The target is endothelial cell-selective adhesion molecule.

Target sequence: MISLPGPLVTNLLRFLFLGLSALAPPSRAQLQLHLPANRLQAVEGGEVVLPAWYTLHGEVSSAQPWEVPFVMWFFKHKEKEDQVLSYINGVTTSKPGVSLVYSMPSRNLSLRLEGLQEKDSGPYSCSVNVQDKQGKSRGYSIKTLELNVLVPPAPPSCRLQGMPRVGANVTLSCQSPRSKPAVQYQWDRQLPSFQTFFAPALDVIRGSLSLTNLSSSMAGVYVCKAHNEVGTAQCNVTLEVSTGQ

Starting binder sequence: DEYIDIDDLVEEMKEEIDELPVDSKNEEHAQHRLFMKQFIWSLLIPLKDQYDKGKAKGASEEDLQAAARLMRKIMKGSIRKYKQVAKEQDAAQ

All structures and binding effects described here are computed rather than measured, and may be mistaken.

The first variant, I40N/S42R/D49F, is predicted to bind far worse than the starting design, which remains the parent sequence. In the parent, binder Ile40 rests against target Leu23, binder Ser42 touches target Met72 and hydrogen-bonds to Gln83, and binder Asp49 has no stable partner. The variant cannot be placed reliably, but arginine may crowd the serine's site while asparagine weakens a nonpolar contact.

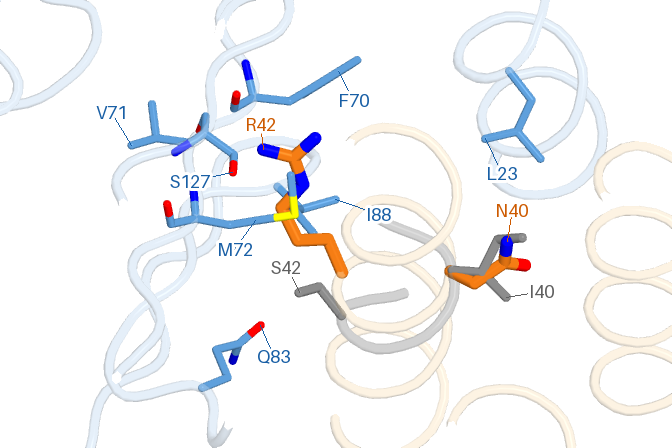
S42R and I40N are overlaid on the parent's pose near target Leu23, Met72 and Gln83, with old side chains gray, new ones orange and target residues blue. Each close-up shows one of several predicted models, with close polar atoms joined by dashes; the discussion ignores those that don't recur across predictions.

Predicted affinity falls with H32R/L34R/Q38M. The parent's His32 lies against target Pro25 and Tyr140, its Leu34 against Ile142, and its Gln38 hydrogen-bonds to target Glu81, Ser125 and Ser127. The new binding geometry is uncertain, although methionine cannot reproduce those bonds and arginine seems a poor partner for isoleucine.

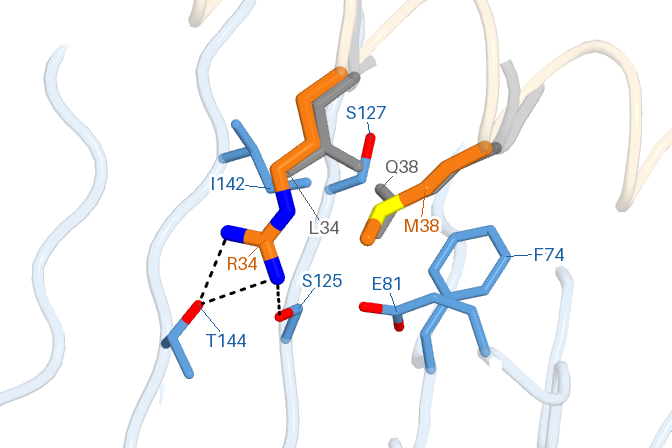
Q38M and L34R are shown with target Phe74, Glu81, Ser127 and Ile142.

The F39H/L47S/K81R variant ranks lower than the parent sequence. Binder Phe39 normally sits among target Leu18, Ala22, Leu23, Phe70 and Met72, where a helix meets the strands, and binder Leu47 contacts target Phe15. No dependable complex emerges, but polar replacements plausibly suit these hydrophobic surfaces less well.

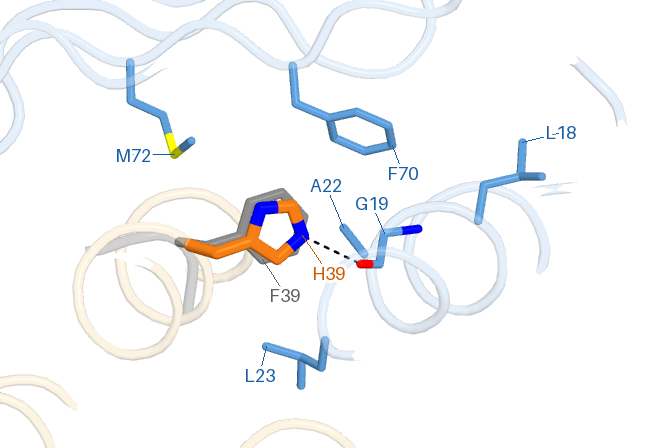
F39H is shown among target Leu18, Ala22, Leu23, Phe70 and Met72.

Combining F35L, F39L and L64F is predicted to be strongly deleterious. The parent's Phe35 contacts target Met72, Asn129, Tyr140 and Ile142, whereas its Leu64 only grazes Leu8. Losing the rings at binder positions 35 and 39 may leave the interface underfilled despite leucine's hydrophobicity, though the variant's contacts are unresolved.

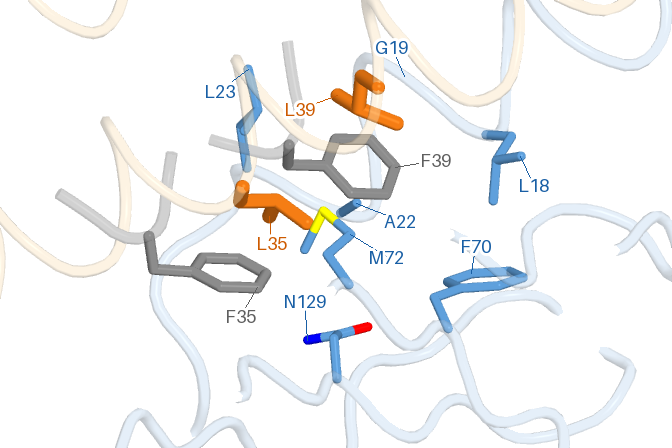
F39L and F35L are superimposed on the parent's pose beside target Leu23, Phe70, Met72 and Asn129.

The F39V/L43A/I74F variant is predicted to bind worse. In the parent, binder Leu43 lightly touches target Phe15 and Ile88, and binder Ile74 meets target Phe15 and Leu16. Shrinking positions 39 and 43 could open a gap, or the added ring could fit badly; the modelled complex is too uncertain to distinguish these possibilities.

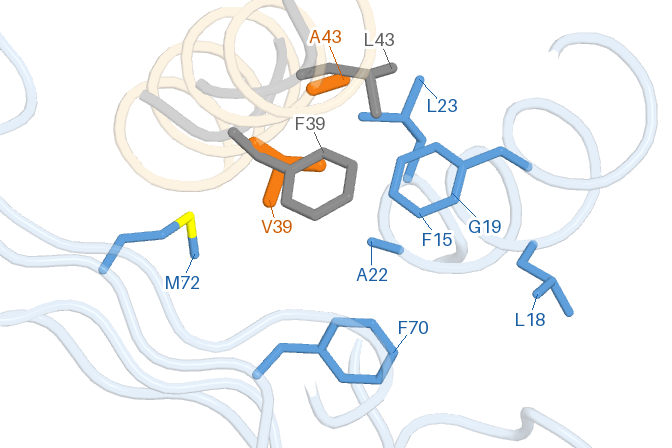
F39V and L43A appear with target Phe15, Leu23, Phe70 and Met72.

With H32W/S42Y/L47W, predicted affinity falls sharply. All three mutations enlarge binder residues that already touch the target, and no reliable binding mode is found. Crowding is a reasonable inference, particularly where the small Ser42 lies against target Met72 and Gln83.

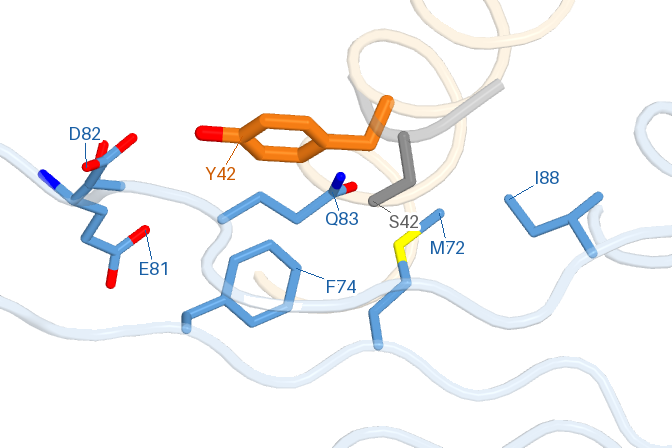
S42Y is shown beside target Met72, Phe74, Gln83 and Ile88.

The Q38L/W41Y/K81I combination is predicted to be damaging. The parent's Trp41 contacts target Gln83, and its Lys81 lies along target Leu20 and Leu23. The replacements cannot be located with confidence, but leucine at binder position 38, like methionine earlier, would forfeit the hydrogen bonds to the target's strands.

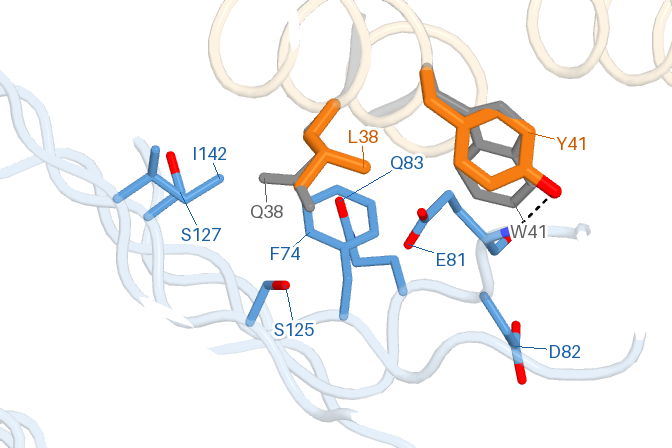
Q38L and W41Y are drawn with target Phe74, Glu81, Gln83 and Ser127.

The F39G/A59I/K81R variant ranks far lower. Binder Ala59, in a loop, only brushes target Leu8, and arginine preserves the charge at position 81. Removing the Phe39 side chain from its hydrophobic site is therefore the likeliest cause, especially as glycine also tends to destabilize helices, but there is no trustworthy complex to confirm it.

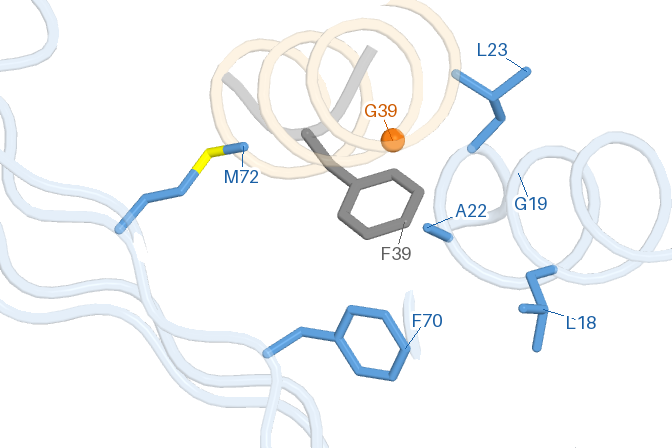
F39G is shown with target Leu18, Ala22, Leu23, Phe70 and Met72.

The F35Y/L70H/S78Y variant is predicted to bind better and becomes the parent sequence. Binder Tyr35 retains contact with target Met72, Asn129 and Tyr140 and adds a hydrogen bond to the Ala22 backbone. Where binder Ser78 scarcely reached the target helix, Tyr78 lies against its Gly19 and Leu20 and hydrogen-bonds to the backbone of Phe15, Leu16 and Gly19. Glycine's lack of a side chain probably lets the ring approach closely.

Binder His70 touches target Val9 instead of Leu12 and Leu13, while binder Ile74 loses target Phe15 and Leu16. The tyrosines plausibly outweigh such losses, although no mutation is tested alone.

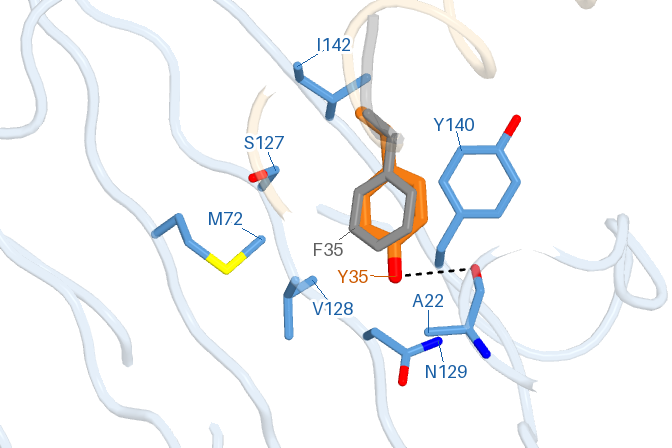
F35Y is shown among target Ala22, Met72, Asn129 and Tyr140.

Against this new parent, D18T/M36L/I74V ranks lower. Binder Thr18 loses a marginal contact with target Lys80, Leu36 keeps methionine's contact with target Leu23, and Val74 meets target Leu16 rather than Leu12. Elsewhere, the binder loses hydrogen bonds from Tyr35 to target Ala22 and from Gln38 to target Glu81, along with the contact between Leu47 and target Phe15. Conservative mutations may thus shift how the helices sit.

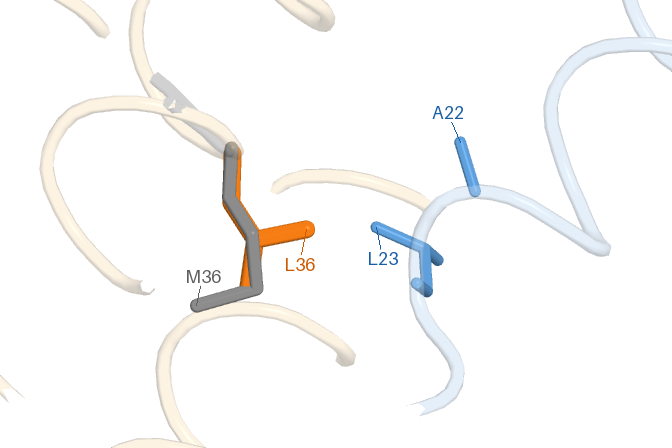
M36L is shown next to target Ala22 and Leu23.

Predicted affinity also falls with L34I/G54R/I74W. Binder Ile34 still contacts target Ile142, Arg54 loses glycine's faint contact with target Leu8, and Trp74 exchanges target Leu12 for Leu16. Hydrogen bonds from binder Tyr35, Gln50 and Tyr78 to target Ala22, Asn11 and Phe15, respectively, disappear. Isoleucine at position 74 may seat the binder better than either smaller or larger residues.

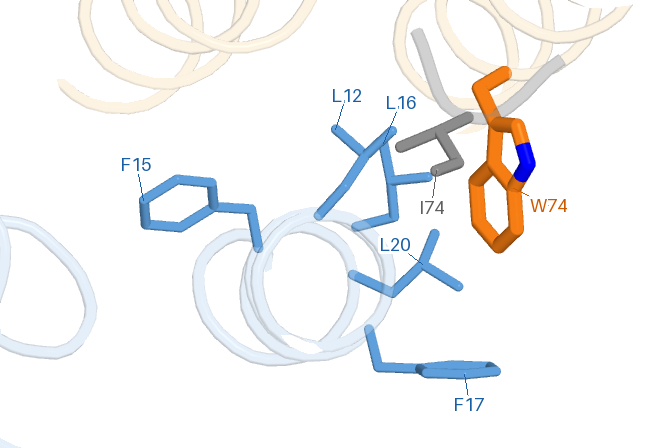
I74W is drawn with target Leu12, Phe15 and Leu16.

The D18E/E28Q/K81H variant is predicted to bind far worse. The parent's Asp18 and Glu28 make only glancing contacts, the former with target Lys80 and the latter with Arg28 and Tyr140, while its Lys81 rests on target Leu23. Histidine lacks lysine's long aliphatic stem, but without a reliable placement the size of the drop is unexplained.

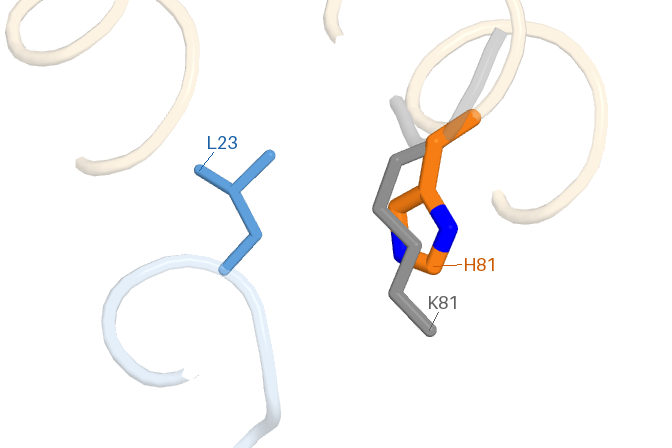
K81H is overlaid on the parent's pose beside target Leu23.

Introducing Y35L, S42H and H70D is predicted to be severely damaging. These mutations remove the binder's ring beside target Met72 and Tyr140, enlarge the serine bonded to target Gln83, and put a charge where histidine met target Val9. Any could contribute, and the resulting arrangement is uncertain.

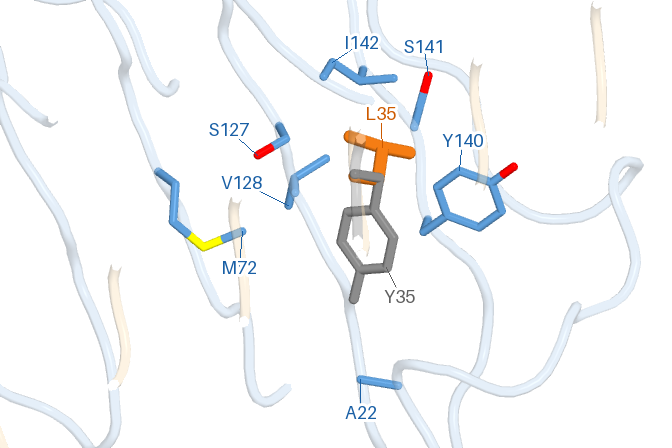
Y35L is superimposed on the parent's pose among target Ala22, Met72, Tyr140 and Ile142.

The Y35D/I45Q/H70K variant likewise ranks far lower. Aspartate would bring a charge into the largely nonpolar site of binder Tyr35, which is probably costly. The contacts of binder Ile45 with target Thr93 and of His70 with target Val9 may also suffer, though no credible complex is obtained.

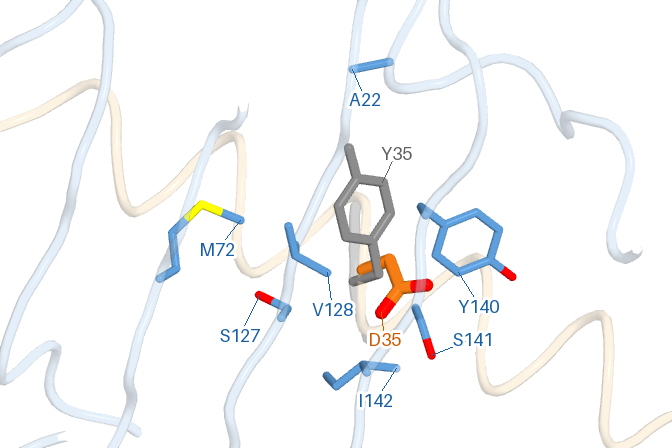
Y35D is laid onto the parent's pose near target Ala22, Met72, Tyr140 and Ile142.

With V22E/P46L/A86V, predicted affinity rises substantially, and this variant becomes the parent sequence. Binder Pro46 contacted only target Phe15, whereas Leu46 also reaches Ile88 and Val91, bridging the target's helix and strands. Binder Gln38 gains contact with target Met72 and Leu43 settles against target Phe15, while Trp41 and Ile45 lose target Gln83 and Thr93, respectively.

Binder positions 22 and 86 have no persistent target contact before or after. Leucine may both fill a hydrophobic space and relieve a proline's strain on the helix, although its effect is not isolated from the other two mutations.

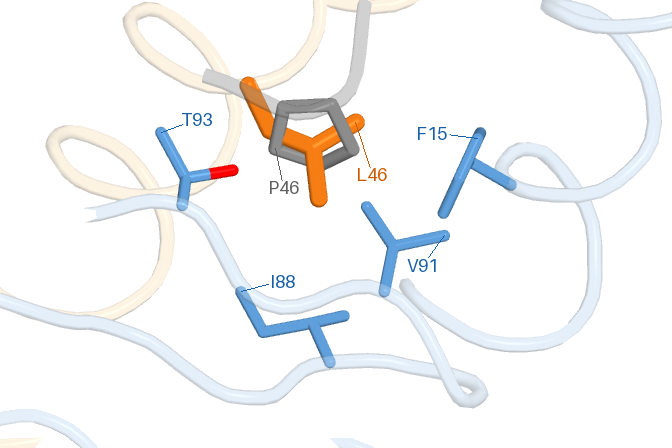
P46L is shown with target Phe15, Ile88, Val91 and Thr93.

The Q38H/Y78M/V86I combination is predicted to be roughly neutral and is not carried forward. Binder His38 preserves glutamine's contact with target Phe74 and its hydrogen bonds to Glu81 and Ser127. Binder Met78 still covers target Gly19 and Leu23 without tyrosine's backbone bonds, suggesting that covering this surface may matter more than bonding to it. Binder position 86 remains out of steady contact. Elsewhere, binder Phe39 gains target Leu18, while His32 loses target Pro25 and its hydrogen bonds to Leu23 and Tyr140.

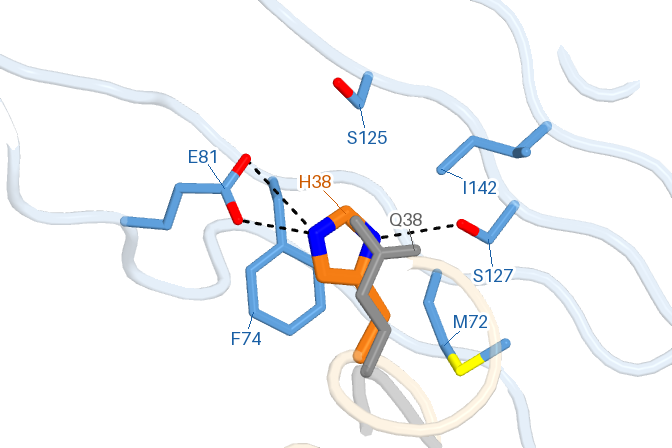
Q38H is shown beside target Met72, Phe74, Glu81 and Ser127.

The best design overall carries V22E, F35Y, P46L, L70H, S78Y and A86V. It is predicted to bind far better than the starting design, and its interface is modelled with confidence.

Final binder sequence: DEYIDIDDLVEEMKEEIDELPEDSKNEEHAQHRLYMKQFIWSLLILLKDQYDKGKAKGASEEDLQAAARHMRKIMKGYIRKYKQVVKEQDAAQ

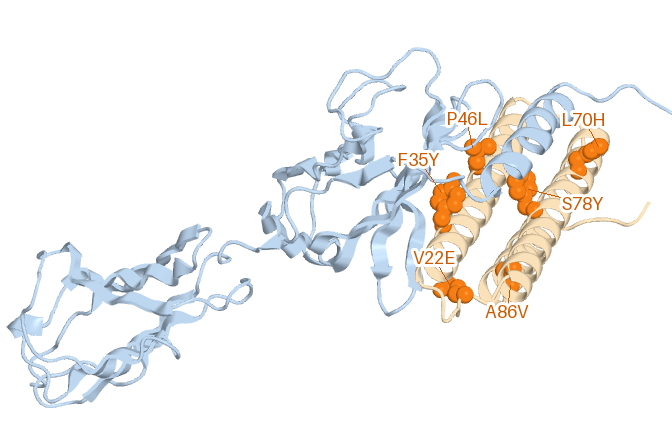
The final complex is shown with the target pale blue, the binder pale orange and side chains that differ from the start as orange spheres.

The predictions favor a binder whose second helix spans the target's hydrophobic helix and neighboring strands. Aromatic residues at binder positions 35 and 39 anchor it around target Met72, with Tyr35 hydrogen-bonding to target Asn129 in the final model. Binder position 38 suits a hydrogen-bonding glutamine or histidine, position 42 a small serine, and position 46 a leucine reaching target Phe15, Ile88 and Val91. On the binder's third helix, the favored residues are Ile74, Lys81 and a sizeable side chain at 78, tyrosine or methionine, over target Gly19 and Leu23.

The predictions argue against small or aliphatic residues at binder positions 35 and 39, histidine at 39, nonpolar residues at 38, bulk at 42, charge at 70 and resizing at 74. Because every variant combines several mutations, each of these positional preferences remains an inference.